User: The target is RNA 2',3'-cyclic phosphodiesterase from Roseobacteraceae: MRLFVALPLPEEARDALSDLQTGLRVGRQVGADQFHVTLAFFAEVAPQQLADLDAALEEIRAWPFDVAFSGVDIFGGSKPRLVAAMVRPSPELETLHRAVQGAARLAGLRPERQKFKPHVTLARFGARPPAGLADEVQRYLSDTARAEIPGFVAQGITLTRSTLGGGAPVYDDLAVYPFRPLPDGWADL

The starting minibinder is: MDEEAKEFIKEYKEIMEEGGEKSDYSDEELLDIYDYLKLINPDAVKKYIKKLKKSIKELIEKNKQ

Co-folded model of the target and the binder:
């Protein structure tokens, strides 16, 4: 079973990123209902590991925190692989990412160590891009360089199954793990 | 890495060594586990260590039989 743990986006953030996508003329656009910030990905998870991962994630007691976007950028350099809205690093997000990694390890999963670059993928490109794709991507990055992308409050995480086949992946949320509310008063300092 | 995290990693390794077992985790993996335990409740680190000690003690007693 192919799984990932992610921050879901609220409707307002999905709408803002969907509007941002309309300027991109190349690639396969990610549907707004599929936008997320990946915290961990697992290519193959056995039933007992899934049960243990679910139990571990359910015990996380994190607080809601602000997610800010730093702009639109690409992965893949001169051969773009995807276009994303990049998420600004924060202590809360980095701590949550490490905790999700720890939960996975206790469930007997061995996620690969990679530098955490939080982002929301907007579009993906195939292995054989059409002529002019890199130029169109650079035009899009230039056009969106001053875009102000509204942030959101992360209020929980999801455990999501990804099913491959046909065209775009199909996502099914297997579980949702809400954060507890912020304390009254000065919690946002 | 904070001092509590360093102490957790050290204590984990001492318990595993006492049982004649190799550590299941690298230091970085143990830090991930520590960060998870800190997010689930105030006593989770101590409870994990206590459970690990119990498991190793049971393994030692089983091997004597």
């Amino acid at each position: 079973m192919r799984l990932f743990v992610a921050l879901p986006l609220p409707e307002e953030a999905r709408d803002a990123l969907s509007d941002l996508q309309t300027g991109l003329r190349v690639g396969r656009q990610v549907g707004a209902d599929q936008f997320h910030v990946t915290l961990a990905f697992f290519a193959e998870v056995a039933p007992q590991q899934l049960a243990d991962l679910d139990a571990a994630l359910e015990e996380i007691r994190a607080w809601p925190f602000d997610v800010a976007f730093s702009g639109v950028d690409i992965f893949g350099g001169s051969k773009p692989r995807l276009v994303a809205a990049m998420v600004r690093p924060s202590p809360e997000l980095e701590t949550l990412h490490r905790a999700v990694q720890g939960a996975a390890r206790l469930a007997g999963l061995r996620p690969e160590r990679q530098k955490f670059k939080p982002h929301v993928t907007l579009a993906r490109f195939g292995a054989r891009p059409p002529a002019g794709l890199a130029d169109e991507v650079q035009r899009y990055l230039s056009d969106t360089a001053r875009a102000e992308i509204p942030g959101f409050v992360a209020q929980g995480i999801t455990l999501t199954r990804s099913t491959l086949g046909g065209g775009a992946p199909v996502y099914d949320d297997l579980a949702v793990y809400p954060f507890r509310p912020l304390p009254d008063g000065w919690a946002d300092l | 890495m904070d001092e509590e995290a360093k102490e957790f990693i050290k204590e984990y390794k001492e318990i595993m060594e006492e049982g004649g077992e190799k550590s299941d985790y690298s230091d970085e993996e143990l830090l991930d586990i520590y960060d998870y335990l800190k997010l689930i409740n105030p006593d989770a680190v101590k409870k994990y260590i206590k459970k690990l000690k119990k498991s190793i003690k049971e393994l030692i007693e089983k091997n004597k039989q």

Advisor: All structures and outcomes discussed here are unverified predictions from a structural model, not measurements.

User: Does the binder substitution E28D hurt or help binding?

Advisor: It is predicted to help. In the binder's second helix, E28 rests against target R113 and forms a salt bridge with it. The shorter aspartate keeps the contact but loses the bridge, so the contacts don't explain the gain. E28D is carried forward.

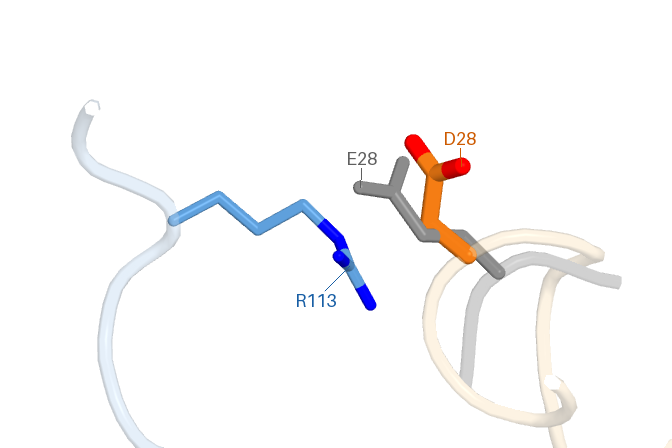
E28D beside target R113, with the old side chain gray, the new one orange and target residues blue. The close-ups each come from a single predicted structure, whose polar contacts are dashed; the text goes by what most predictions agree on, which may be fewer bonds.

User: What is D32T likely to do to binding?

Advisor: Likely diminish it. Binder D32, one helical turn along, lies against target Q101 and pairs with R105. Threonine has no charge to offer that arginine, and the mutant has no reliable docked position. D32 stays.

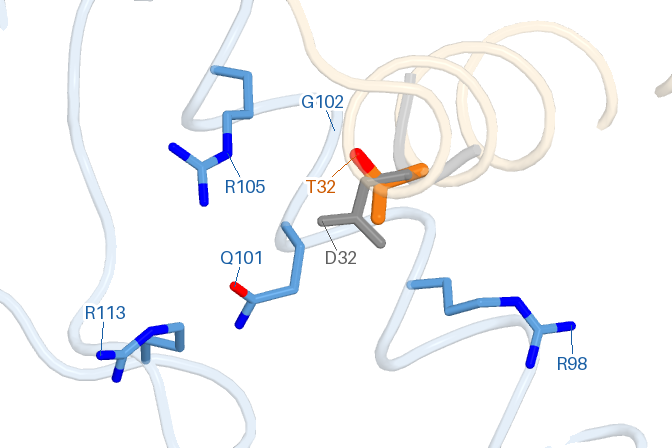
D32T near target Q101 and R105.

User: Is D32S enhancing, neutral or detrimental for affinity?

Advisor: Detrimental, in the model. Serine still touches target Q101 but loses the salt bridge to R105. Nearby, binder D35 gains contact with target A99, while binder L39 leaves target T95. Both neutral replacements fall short, suggesting that the negative charge matters, so D32 is retained.

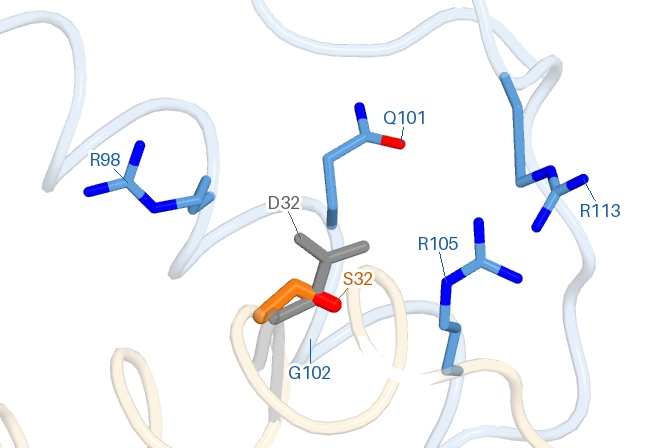
D32S with target Q101 and R105.

User: Would the D24K mutant lose grip on the target?

Advisor: No, its grip is expected to tighten. Binder D24, in a loop, only grazes target R110, and lysine makes no lasting contact, leaving the gain unexplained. The best design so far now carries E28D and D24K.

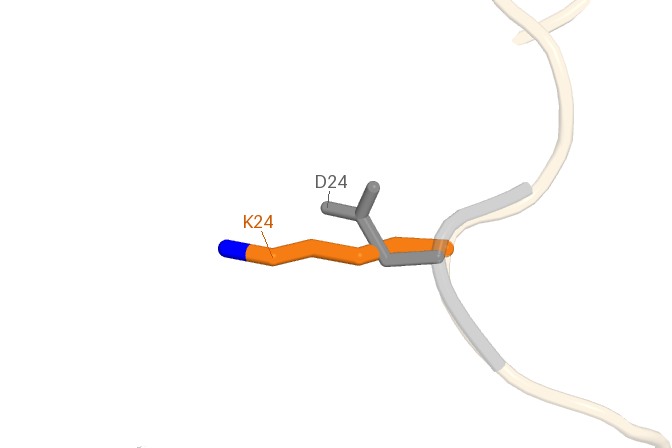
D24K, with no target residue close enough to draw.

User: Would D32S, D35E and I40N together be worth keeping?

Advisor: No, predicted binding declines sharply. In the best design so far, binder D32 pairs with target R113, binder D35 pairs with target R98, and binder I40 leans on target E59. The mutant removes a charge, lengthens an acid and makes a hydrophobic residue polar. It finds no dependable pose, and this comparison cannot apportion the blame. All three are dropped.

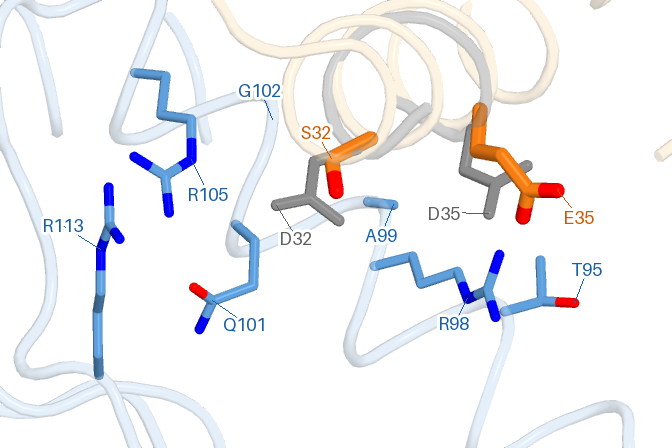
D32S and D35E near target R98, Q101 and R113.

User: Is the Y48D mutant worth pursuing?

Advisor: No, it is predicted to bind far worse, with no settled placement. Y48, in the binder's third helix, only brushes target L106, which hardly explains so large a loss. The ring may support the binder's own fold, or a charge may be unwelcome beside leucine. Y48 stays.

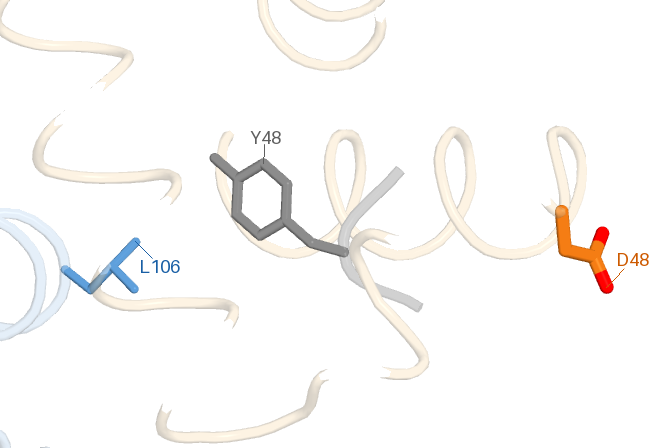
Y48D near target L106, with the mutant overlaid on the earlier design's pose.

User: Does Y36F hurt or help?

Advisor: It hurts badly in the prediction. Binder Y36 nestles among target A56, I60, A99, G102, A103 and L106, and hydrogen-bonds to the backbone of A56. Phenylalanine lacks only the hydroxyl, yet docking becomes uncertain, suggesting that this bond helps seat the ring. Tyrosine is kept.

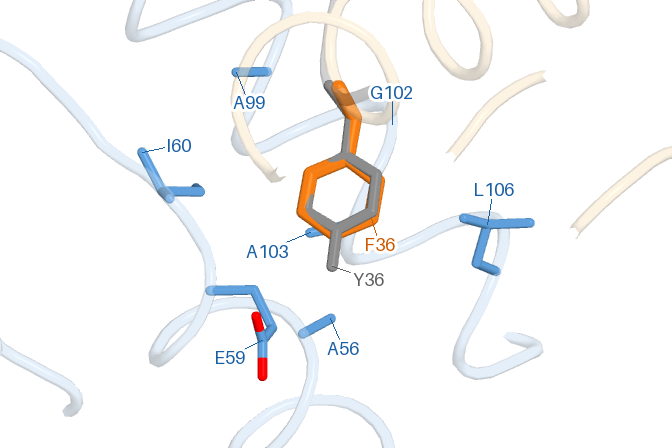
Y36F among target A56, I60, A99, G102, A103 and L106.

User: What is I40N alone likely to do?

Advisor: Likely diminish binding greatly. Binder I40 rests on target E59, and asparagine yields no trustworthy pose. The position seems to need a nonpolar surface, perhaps to cover the hydrocarbon part of the glutamate. I40N could by itself account for the earlier triple mutant's loss, and it is discarded.

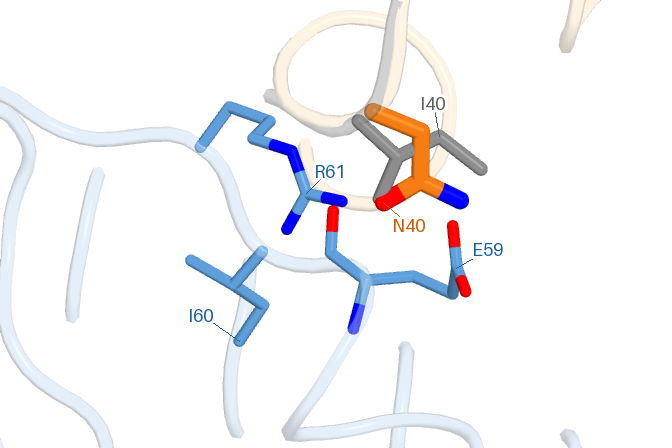
I40N beside target E59, I60 and R61.

User: How would you classify Y25H, I33N and D35E together?

Advisor: Strongly detrimental to predicted affinity. Binder Y25 lightly touches target R105 and L106 from a loop, binder I33 packs against both, and binder D35 pairs with target R98. The mutant has no convincing pose. Losing hydrophobic cover over L106 is a plausible cause, but no substitution is isolated, and none is kept.

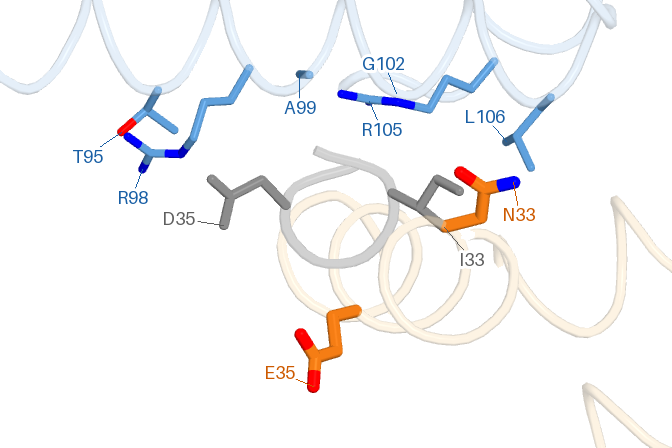
I33N and D35E near target R98, R105 and L106.

User: Would E29W loosen the binder's grip?

Advisor: Yes, considerably, according to the model. Binder E29 lies along target R105 and forms a salt bridge with it. Tryptophan removes the charge and adds bulk, and either could explain why the mutant no longer docks reliably. E29 remains.

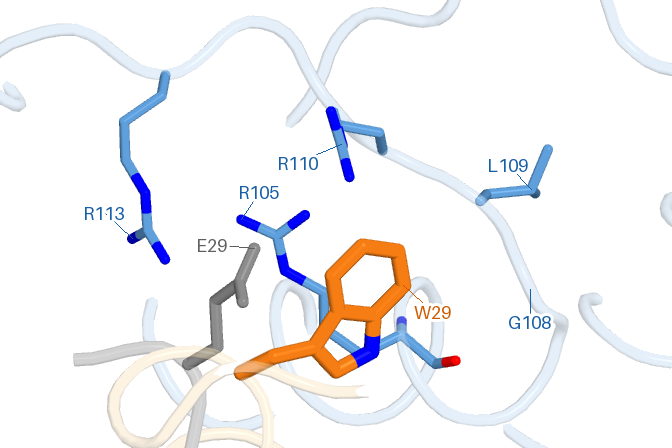
E29W near target R105, R110 and R113.

User: If N41S were adopted, would it be worth keeping?

Advisor: Yes, predicted binding improves. N41, in the loop after the binder's second helix, has no consistent target contact, whereas serine just reaches target L182 and W186. The smaller residue may let the loop settle closer, though such faint contacts are thin evidence. N41S joins the best design so far.

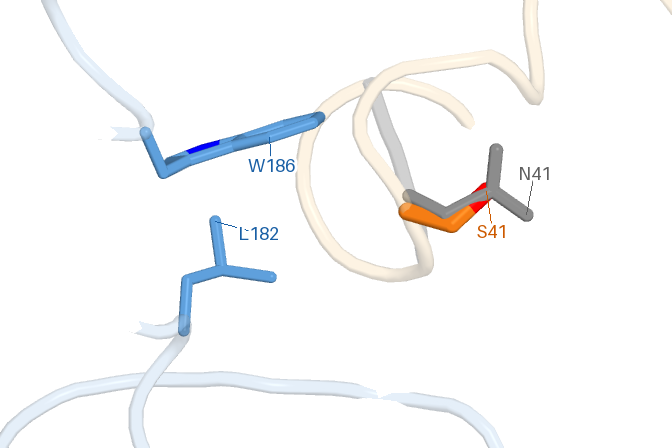
N41S with target L182 and W186.

User: With S41 in place, is Y36F worth pursuing?

Advisor: No, it is still expected to bind worse. This time phenylalanine occupies the same target pocket as tyrosine, but without the hydrogen bond to A56. With the packing preserved, the hydroxyl looks valuable in its own right. Y36 stays.

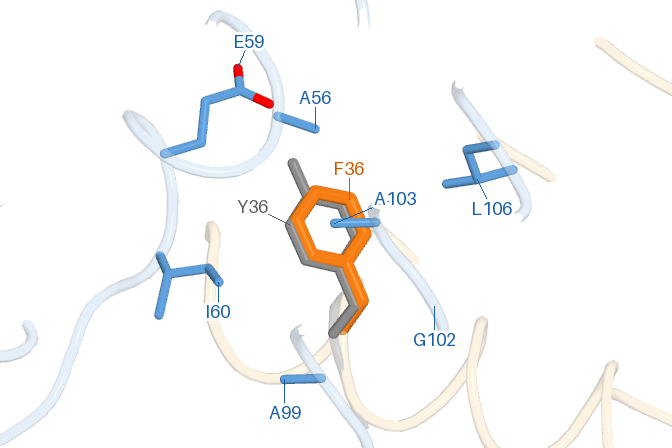
Y36F in the S41 background, with target A56, I60, A99 and L106.

User: Does I40V hurt or help?

Advisor: It helps, by the model's estimate. Valine touches target E59 just as isoleucine does, so the contacts show no clear reason. Unlike asparagine, it remains nonpolar and branched, and its smaller size may fit more easily. I40V is carried forward.

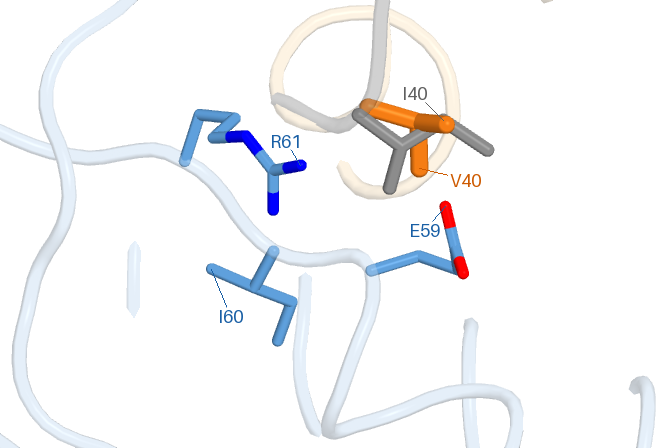
I40V with target E59, I60 and R61.

User: What are I33L, D35F and V40I together likely to do?

Advisor: Likely diminish binding. Leucine at binder position 33 keeps target L106 but loses R105. F35 gives up the salt bridge to target R98 while lying against it and T95, and I40 still touches target E59. Binder D28 gains salt bridges to target R98 and R113, and binder L31 meets R98, yet the mutant is set aside. V40I undoes a favorable change, so the other substitutions are not necessarily harmful.

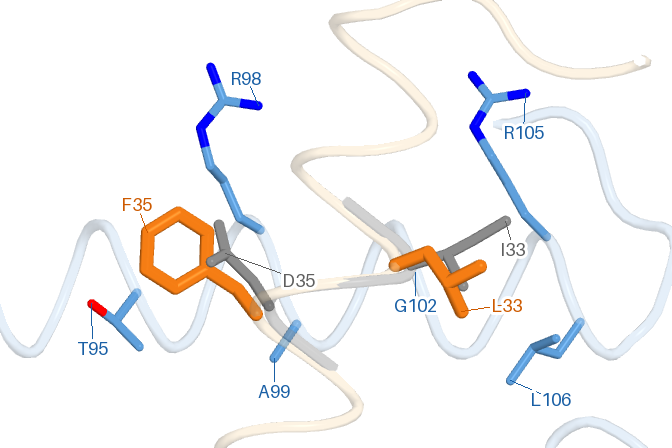
D35F and I33L near target T95, R98, R105 and L106.

User: Is Y36H enhancing, neutral or detrimental?

Advisor: It is computed to be highly detrimental, with no credible pose. Histidine is smaller and more polar than tyrosine, so it probably neither fills the target's hydrophobic pocket nor reaches the A56 backbone. Y36 is retained.

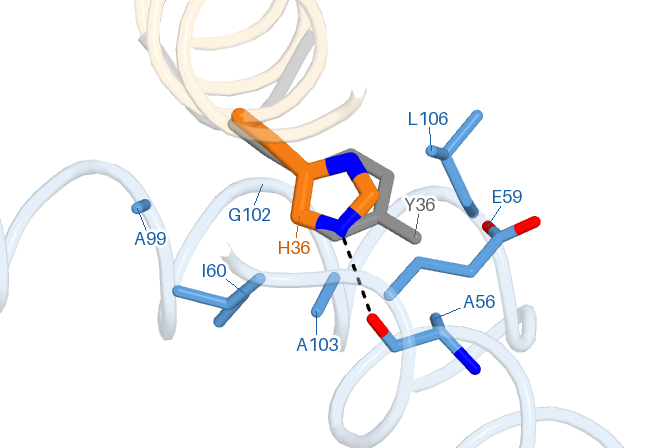
Y36H among target A56, I60, A99 and L106.

User: Would a mutant with S23P, L31Y and D35I lose grip?

Advisor: No, its predicted grip tightens. Binder loop position 23 stays clear of the target as either residue. Y31 lies against target R98, where L31 had no stable contact, and I35 trades the salt bridge to R98 for packing against target T95, R98 and A99. Binder Y25 also settles on target R105, and binder D28 pairs with target R98 and R113.

Covering the arginine's long side chain while another acid meets its charge may be favorable. However, the D35F combination gains the same D28 bridges and fares worse, and no single substitution can be credited here. All three are carried forward.

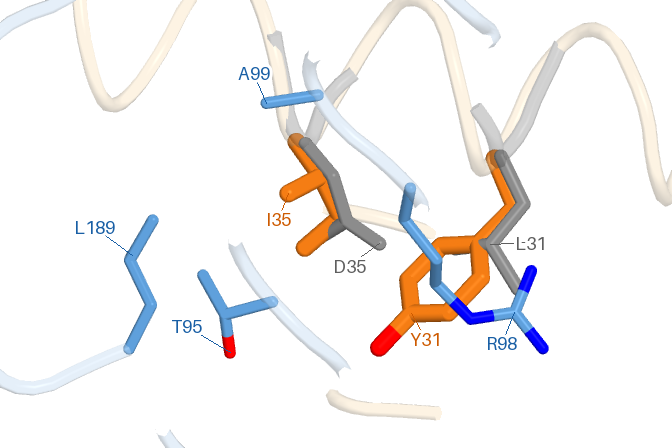
D35I and L31Y with target T95, R98 and A99.

User: If I33R were adopted, would it be worth keeping?

Advisor: No, predicted binding falls steeply, and the mutant's placement is uncertain. Binder I33 fits against target G102, R105 and L106. Arginine would put a long, positive side chain on this largely nonpolar patch, where R105 would probably repel it. I33 stays.

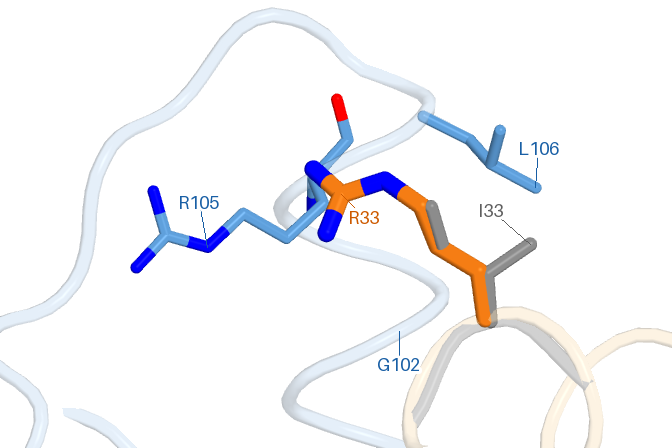
I33R near target G102, R105 and L106, with the mutant overlaid on the earlier design's pose.

User: Which design is best overall?

Advisor: The one carrying S23P, D24K, E28D, L31Y, D35I, I40V and N41S, which has a confidently modelled interface and is predicted to bind far better than the start: MDEEAKEFIKEYKEIMEEGGEKPKYSDDELYDIYIYLKLVSPDAVKKYIKKLKKSIKELIEKNKQ

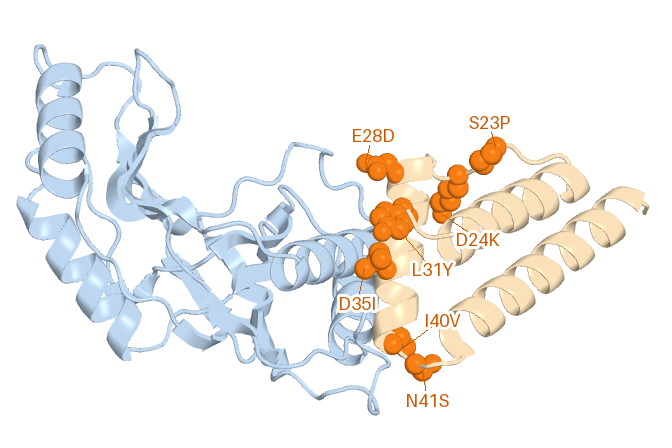
The whole final complex, with the target pale blue, the binder pale orange and side chains that differ from the start as orange spheres.

User: What does this target want from a binder?

Advisor: The predictions favor a helix with a hydrophobic patch and an acidic flank. At its center, binder position 36 favors tyrosine, whose ring fills the pocket between target I60, A99 and L106 while its hydroxyl bonds to the A56 backbone. Around it, nonpolar binder residues carry the packing: I33 on target G102, R105 and L106, I35 on target T95, R98 and A99, and a compact V40 on target E59. Binder L39 adds packing and a backbone hydrogen bond to target R61.

On the flank, acids at binder positions 28, 29 and 32 meet target R98, R105 and R113. Binder Y31 covers target R98, and binder Y25 lies on target R105 and bonds to its backbone. At the edges, the model favors serine over asparagine at binder position 41 and keeping Y48 beside target L106.

The predictions argue against replacing Y36, even with another aromatic, removing the acids at 29 or 32, or putting arginine at 33, asparagine at 40 or aspartate at 48. Not every salt bridge needs preserving, since the best design does without the one at binder position 35.